Minibinder design against protoporphyrinogen IX dehydrogenase

The target is protoporphyrinogen IX dehydrogenase [quinone] from Gammaproteobacteria.

Target sequence: MSNTLVIYSTVDGLTKAICEQISKINRLLGATVTLASLEEAEALGLAQFDKILVAASIRYGKHRPELYQFINRHHAVLNAKKNAFFTVNVVARKPEKNSPETNPYMKKFLALSLWQPQQLGVFAGKIDYPKYRLFDKVMIRFIMWMTKGPTDTSGTFEFTNWEQVDEFARSFAER

Starting binder: SDREDELLVRFAGLMYPRKAEPARLSKAERIRFYAREARRFLRAEGASPAFERWMVSVLESVLRAE

Predicted complex (target, then binder):
Amino acid sequence: MSNTLVIYSTVDGLTKAICEQISKINRLLGATVTLASLEEAEALGLAQFDKILVAASIRYGKHRPELYQFINRHHAVLNAKKNAFFTVNVVARKPEKNSPETNPYMKKFLALSLWQPQQLGVFAGKIDYPKYRLFDKVMIRFIMWMTKGPTDTSGTFEFTNWEQVDEFARSFAER
Amino acid sequence: SDREDELLVRFAGLMYPRKAEPARLSKAERIRFYAREARRFLRAEGASPAFERWMVSVLESVLRAE
């Protein structure tokens, strides 16, 4: 029925895992789904797909520059297709900042992006201190300390609401 | 780099017990406080201008999103 491209830009793999769940649900609902990184999507070309989802995570207060470079190259095609975007960030763990209208990183993305997505999602991320290199462990702990988040470097702290992800996936399938 | 790792560890160590953060700062005041402390430390240590700009940019972005 739908030939769907799902594109992820991830630092620690959580954004990819969310995209995998969305892909699974959309396939069960009858879509043909290709899951790709930004680089893989560039190689495939976007024109062949009917529907495109782009997903990105925040690290150190911003989305990766490669996301904006990709959008700058492809915004006309993205605007012409059925499309959606979601961001993954730890700030979204806060109820007052967990929607497209209230999340500061979504607002910043929309202000910077040449592409204005038709459907928007905001998902809380996770902090997985044991998997971090020294630099990231220290920097992320420092950021969490300043912002009253978790600082136990032996811990893993997942804030993701997977029911919210599933709801987004079903909504995306219906478009 | 090894040098940037060392500088970060030392800076974080200076700040972790909230080095003299004044009580009841506004968001804008907190941003200025941490940016100033980072610039002061990194300049005294001879850090590259690029690393200083990156550190300050990160601190500002995460505190604005608070």

None of these binders has been made or tested; all structures and binding effects are predictions.

The first mutant has leucine in place of Tyr16 and glutamine in place of Ala65, which seems to hurt predicted binding badly relative to the template (the best design so far, initially the starting binder). Leu16 keeps the target's Phe142 but trades Arg141 for Trp145. Gln65 still rests against the target's Pro104 and Tyr105 but loses a backbone hydrogen bond to Lys97, perhaps because the longer side chain displaces the helix end.

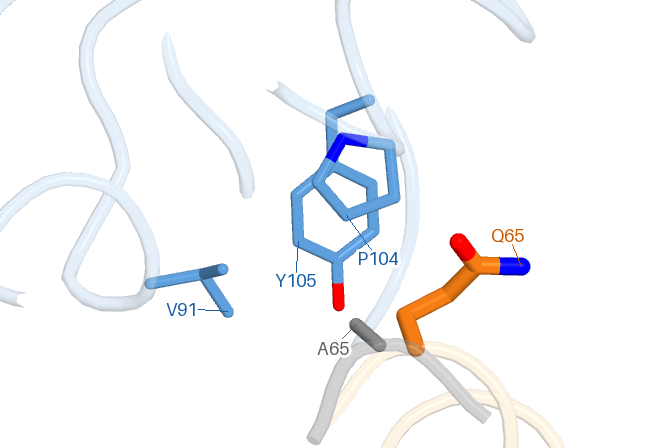
Glutamine in place of Ala65 near target Val91, Pro104 and Tyr105, with the old side chain gray, the new one orange and the target blue. The close-ups each come from a single predicted structure, whose polar contacts are dashed; the text follows the consensus of the predictions, so the two can differ.

Carrying methionine in place of Val9 and glycine in place of Met55, the binder is predicted to fall far short of the template. Met9 reaches beyond the target's Val138 to Leu134 and Phe135, but Gly55 gives up Met139, and the binder's Tyr34, Phe51 and Val58 also lose hydrophobic contacts. Glycine may both leave a cavity and loosen the helix.

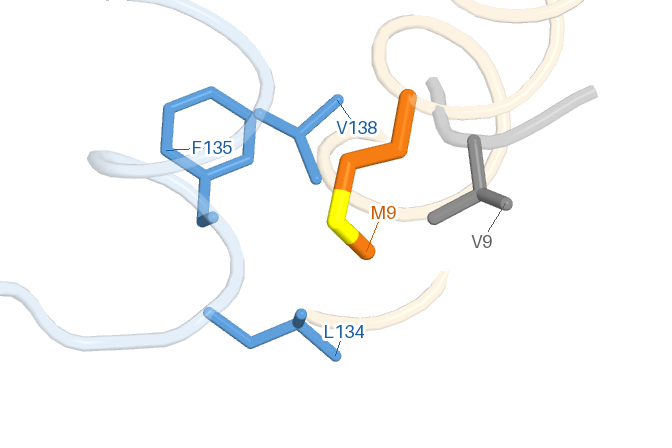
Methionine in place of Val9, with target Leu134, Phe135 and Val138.

With tryptophan in place of Tyr16 and tyrosine in place of Arg30, predicted affinity decreases. Trp16 leaves the target's Arg141 and Phe142 for Trp145, while Tyr30 preserves the hydrogen bond to the backbone of Met146. The shifted ring is one possible cause.

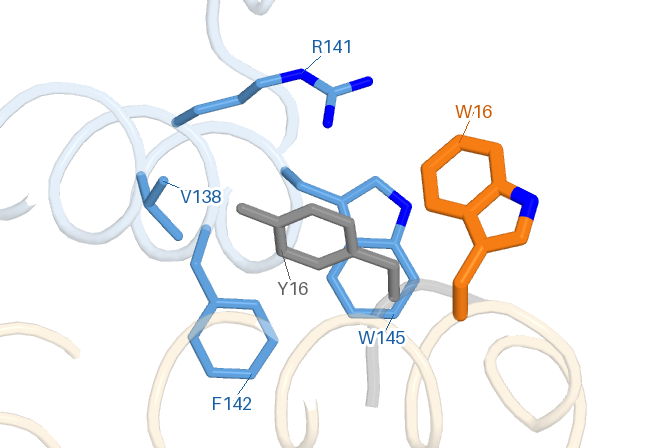
Tryptophan in place of Tyr16, with target Val138, Arg141, Phe142 and Trp145.

The mutant with isoleucine in place of Val62 and leucine in place of Glu66 performs far worse than the template in prediction, and cannot be placed reliably on the target. In the template, Val62 touches the target's Ile143 and Glu66 forms a salt bridge with Lys94. Leucine cannot supply that charge, a plausible part of the loss.

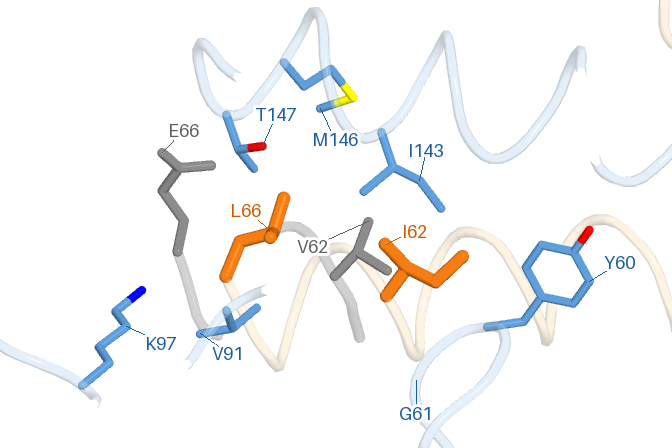
Isoleucine in place of Val62 and leucine in place of Glu66, with target residues including Lys97, Ile143 and Thr147.

Valine in place of Glu4, together with tyrosine in place of Leu8, seems very harmful to modelled binding. Position 4 has little contact either way. Leu8 nestles among the target's Phe135, Val138 and Met139, whereas Tyr8 only grazes Val138 and Phe142, suggesting that the rigid ring fits this greasy patch poorly.

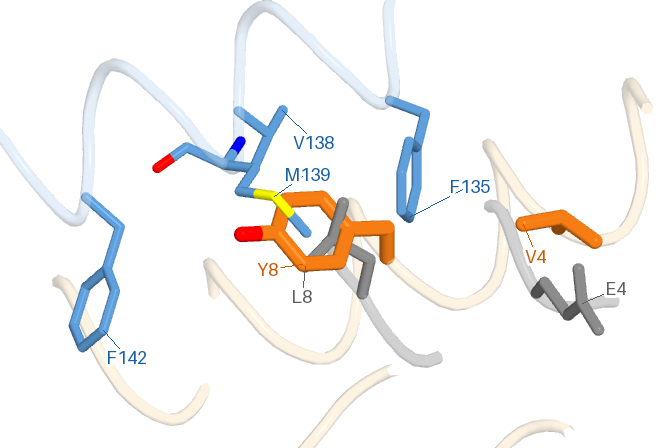
Valine in place of Glu4 and tyrosine in place of Leu8, with target Phe135, Val138, Met139 and Phe142.

A binder with phenylalanine in place of Tyr16 and isoleucine in place of Glu66 is expected to underperform the template by a wide margin. Its position on the target is uncertain, so no new contacts can be read. Tyr16 loses only a hydroxyl, while position 66 again loses the charge that pairs with the target's Lys94.

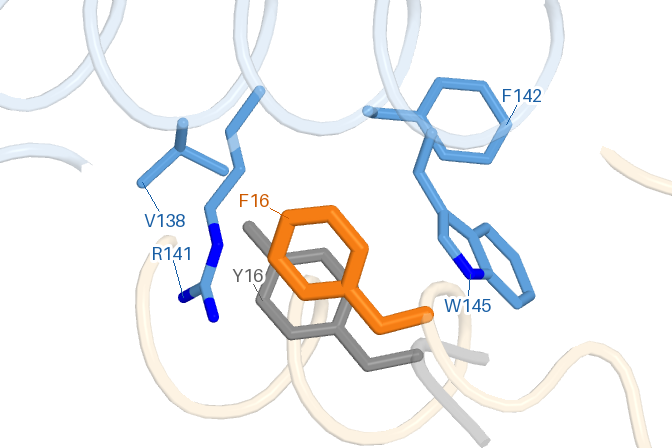
Phenylalanine in place of Tyr16, with target Val138, Arg141, Phe142 and Trp145.

Given tyrosine in place of Phe11 and histidine in place of Tyr16, affinity will probably fall. Tyr11 keeps its contact with the target's Phe142. His16 hydrogen-bonds to Arg141 but no longer covers Phe142, and the polar bond may not repay the lost packing.

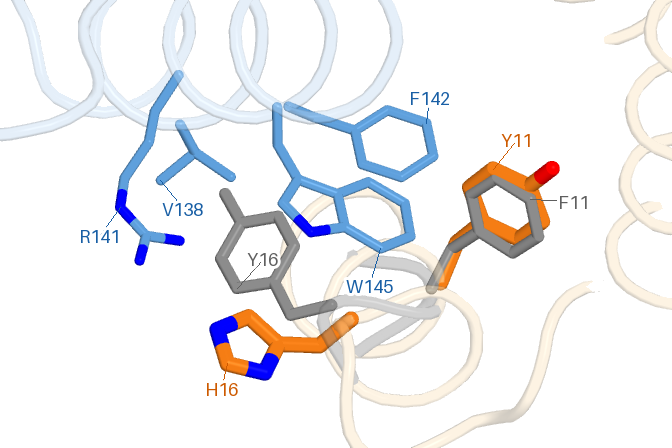
Tyrosine in place of Phe11 and histidine in place of Tyr16, with target Val138, Arg141, Phe142 and Trp145.

The form with arginine in place of Tyr16 and serine in place of Ala65 does far worse than the template in predicted binding. Ser65 retains alanine's contacts and adds a hydrogen bond to the target's Tyr105. Arg16 exchanges aromatic packing for a positive charge beside the target's Arg141, so repulsion is the likelier culprit.

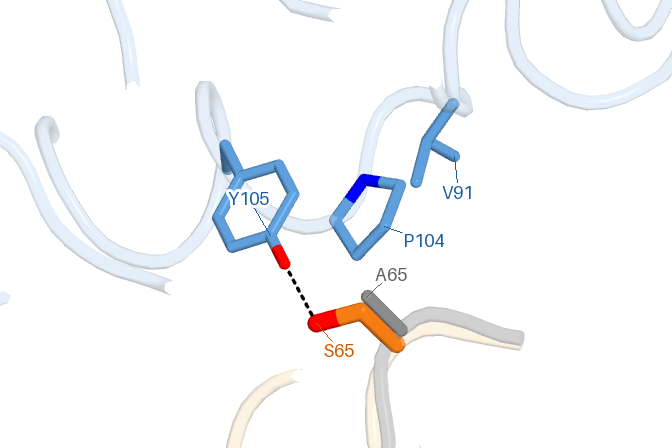
Serine in place of Ala65, with target Val91, Pro104 and Tyr105.

Aspartate in place of Ser61, along with aspartate in place of Glu66, seems to help predicted binding. Asp61 stays against the target's Gly61 and adds salt bridges to Lys62 and Lys108. Asp66 keeps glutamate's contacts with the target's Lys94, Lys97 and Thr147. The new charge pairs probably explain the gain, though neither change is tried alone. This mutant becomes the template.

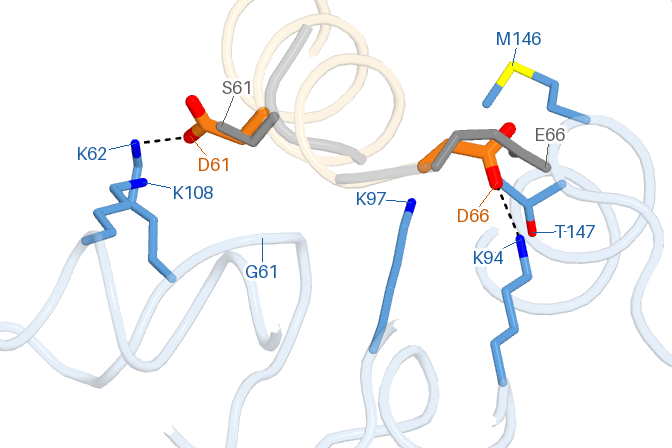
Aspartate in place of both Ser61 and Glu66, with target residues including Lys62, Lys94, Lys97 and Lys108.

With phenylalanine in place of Ala12 and alanine in place of Leu59, the binder is predicted to underperform the new template. Phe12 spreads over the target's Val138, Arg141 and Phe142, while the binder's Tyr16 loses Arg141. Ala59 is too short to reach the target's Phe142 and Met146 as leucine does, so the added ring may not make up for a gap elsewhere.

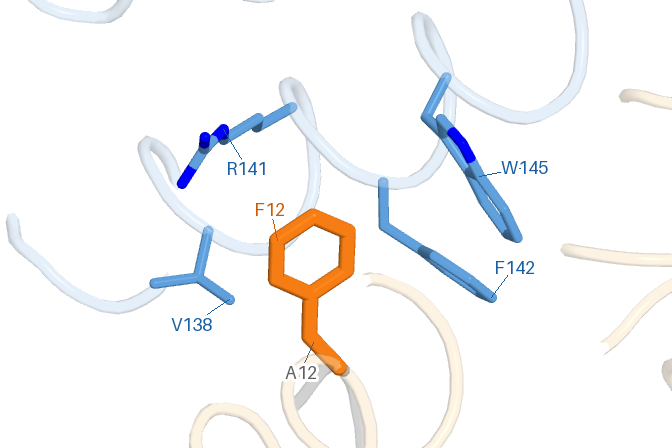
Phenylalanine in place of Ala12, with target Val138, Arg141, Phe142 and Trp145.

When the binder has isoleucine in place of Tyr34 and glutamate in place of Asp66, expected affinity drops sharply. Tyr34 spans the target's Phe142, Trp145 and Met146, but Ile34 reaches only Met146. Glu66 keeps the existing contacts and adds a salt bridge to the target's Arg93, which points to the missing ring as the larger cost.

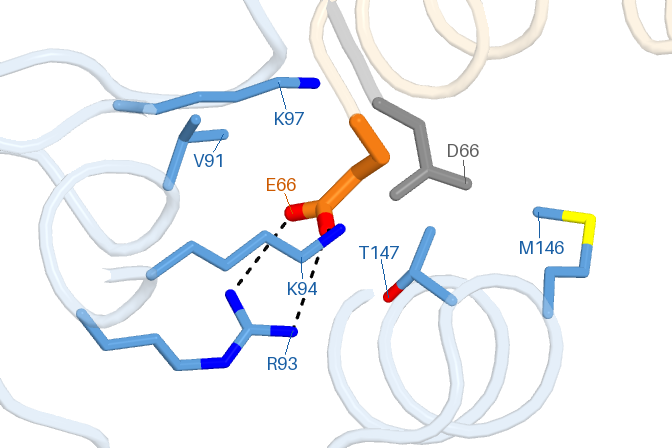
Glutamate in place of Asp66, with target residues including Arg93, Lys94, Lys97 and Thr147.

The mutant with tryptophan in place of Tyr34 and tyrosine in place of Phe51 fares worse than the template in the model. Trp34 still meets the target's Phe142, Trp145 and Met146, and Tyr51 still meets Phe135. The contacts do not explain the decline.

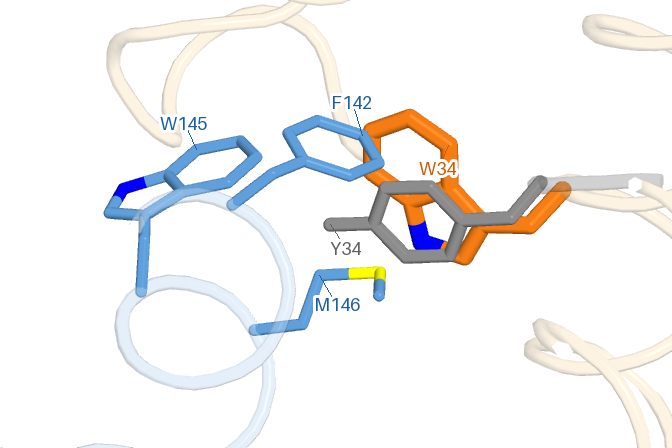
Tryptophan in place of Tyr34, with target Phe142, Trp145 and Met146.

Phenylalanine in place of Tyr16, paired with phenylalanine in place of Asp61, appears to hurt predicted binding. Phe16 matches tyrosine's contacts with the target's Arg141 and Trp145. Phe61 lies against the target's Gly61 and Lys62 but cannot form the salt bridges to Lys62 and Lys108, suggesting that charge serves better than bulk here.

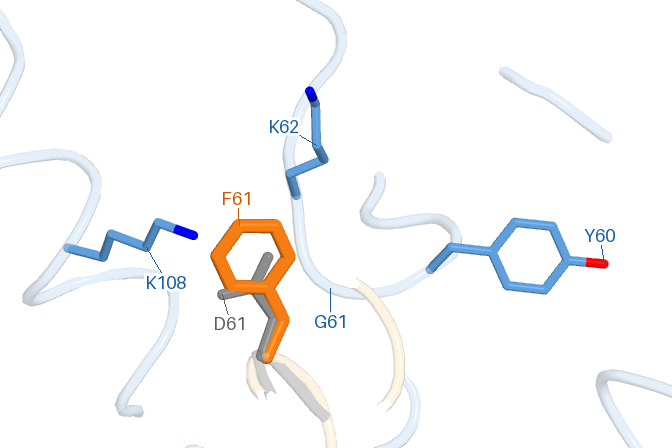
Phenylalanine in place of Asp61, with target Tyr60, Gly61, Lys62 and Lys108.

Carrying arginine in place of Leu14 and alanine in place of Pro22, the binder is predicted to outperform the template. Neither position has a lasting contact with the target, before or after. Elsewhere, the binder's Tyr16 switches from packing against the target's Arg141 to hydrogen-bonding with it, Lys19 settles against the target's Trp145, and Arg30 loses its bond to the target's Met146. The benefit may be indirect, through the binder's own shape or stability. Both changes join the template.

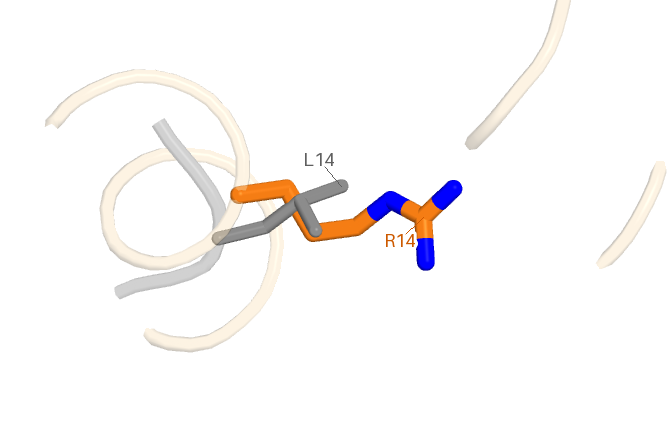
Arginine in place of Leu14, with no target residue near enough to draw.

With leucine in place of Tyr16 and glutamate in place of Met55, affinity is likely to decrease. Leu16 keeps the target's Trp145 but loses Phe142 and the hydrogen bond to Arg141. Glu55 still touches the target's Met139, but puts a charge against a nonpolar side chain. Either could contribute.

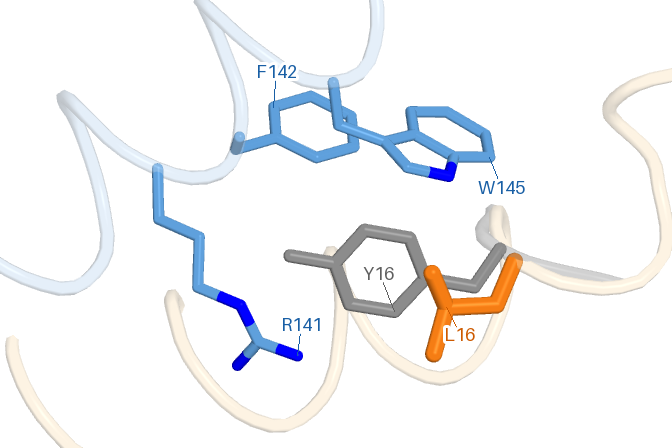
Leucine in place of Tyr16, with target Arg141, Phe142 and Trp145.

The form with glutamate in place of Leu8 and isoleucine in place of Asp61 is computed to bind far worse than the template, and no dependable binding arrangement emerges. Glu8 would bring a charge into the target's hydrophobic Phe135, Val138 and Met139 patch, while Ile61 would remove one from beside Lys62 and Lys108.

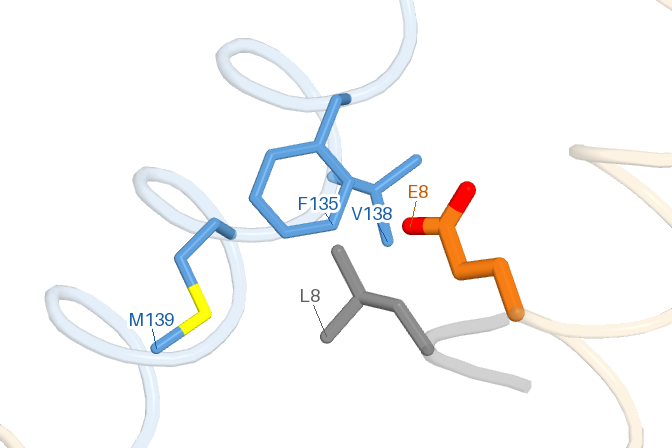
Glutamate in place of Leu8, laid onto the template's pose, with target Phe135, Val138 and Met139.

Isoleucine in place of Trp54, combined with glycine in place of Asp61, seems to weaken predicted binding. Trp54 bridges the target's Tyr60, Phe135 and Met139, whereas Ile54 holds none of them. Gly61 merely brushes the target's Tyr105 and has no salt bridges, and the binder's Ser57 loses its hydrogen bond to the target's Lys62. Both packing and charge pairing probably suffer.

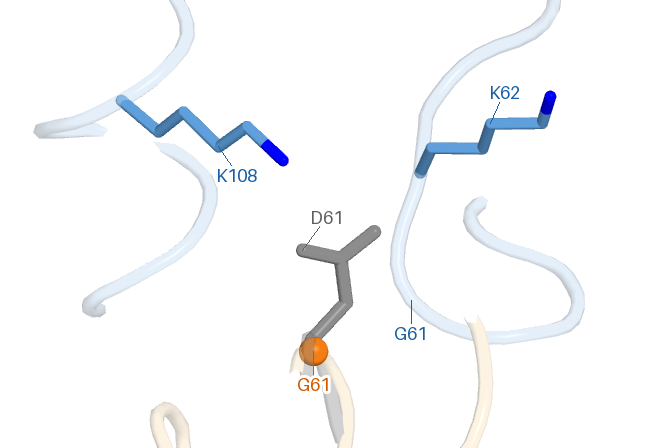
Glycine in place of Asp61, with target Gly61, Lys62 and Lys108.

The best design overall has arginine in place of Leu14, alanine in place of Pro22, and aspartate in place of both Ser61 and Glu66. It is predicted to bind far better than the starting binder, and its interface is modelled with confidence.

Final binder: SDREDELLVRFAGRMYPRKAEAARLSKAERIRFYAREARRFLRAEGASPAFERWMVSVLEDVLRAD

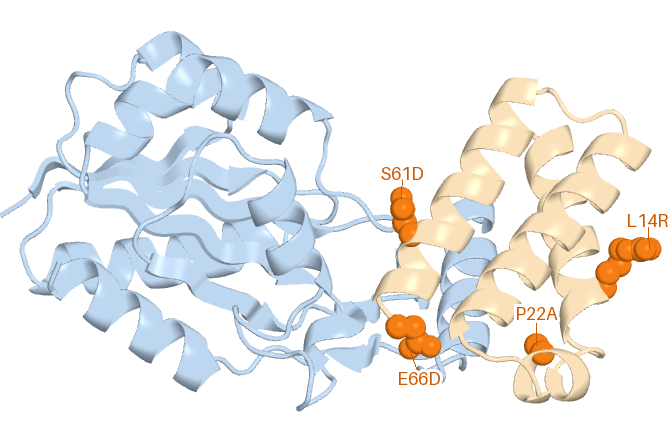
The final complex, with the target pale blue, the binder pale orange and the side chains that differ from the start as orange spheres.

The predictions favor close hydrophobic cover of the target helix running from Phe135 to Met146, though every change is made in a pair, so preferences at single positions are inferences. On the binder, leucine at 8, tryptophan at 54 and methionine at 55 suit the patch around the target's Phe135 and Met139. Tyrosine at 34 and leucine at 59 cover the target's Phe142 and Met146. Tyrosine at 16 combines ring packing with a hydrogen bond to the target's Arg141, and no mutant replacing it comes out ahead.

Beside this surface, the predictions favor acidic side chains: aspartate at binder position 61 for the target's Lys62 and Lys108, and aspartate or glutamate at 66 for Lys94. A small residue at 65 keeps the backbone bond to the target's Lys97. They disfavor uncharged replacements for those acids, a positive charge at 16, a charge or large ring at 8, and shrinking the hydrophobic side chains at 34, 54, 55 or 59.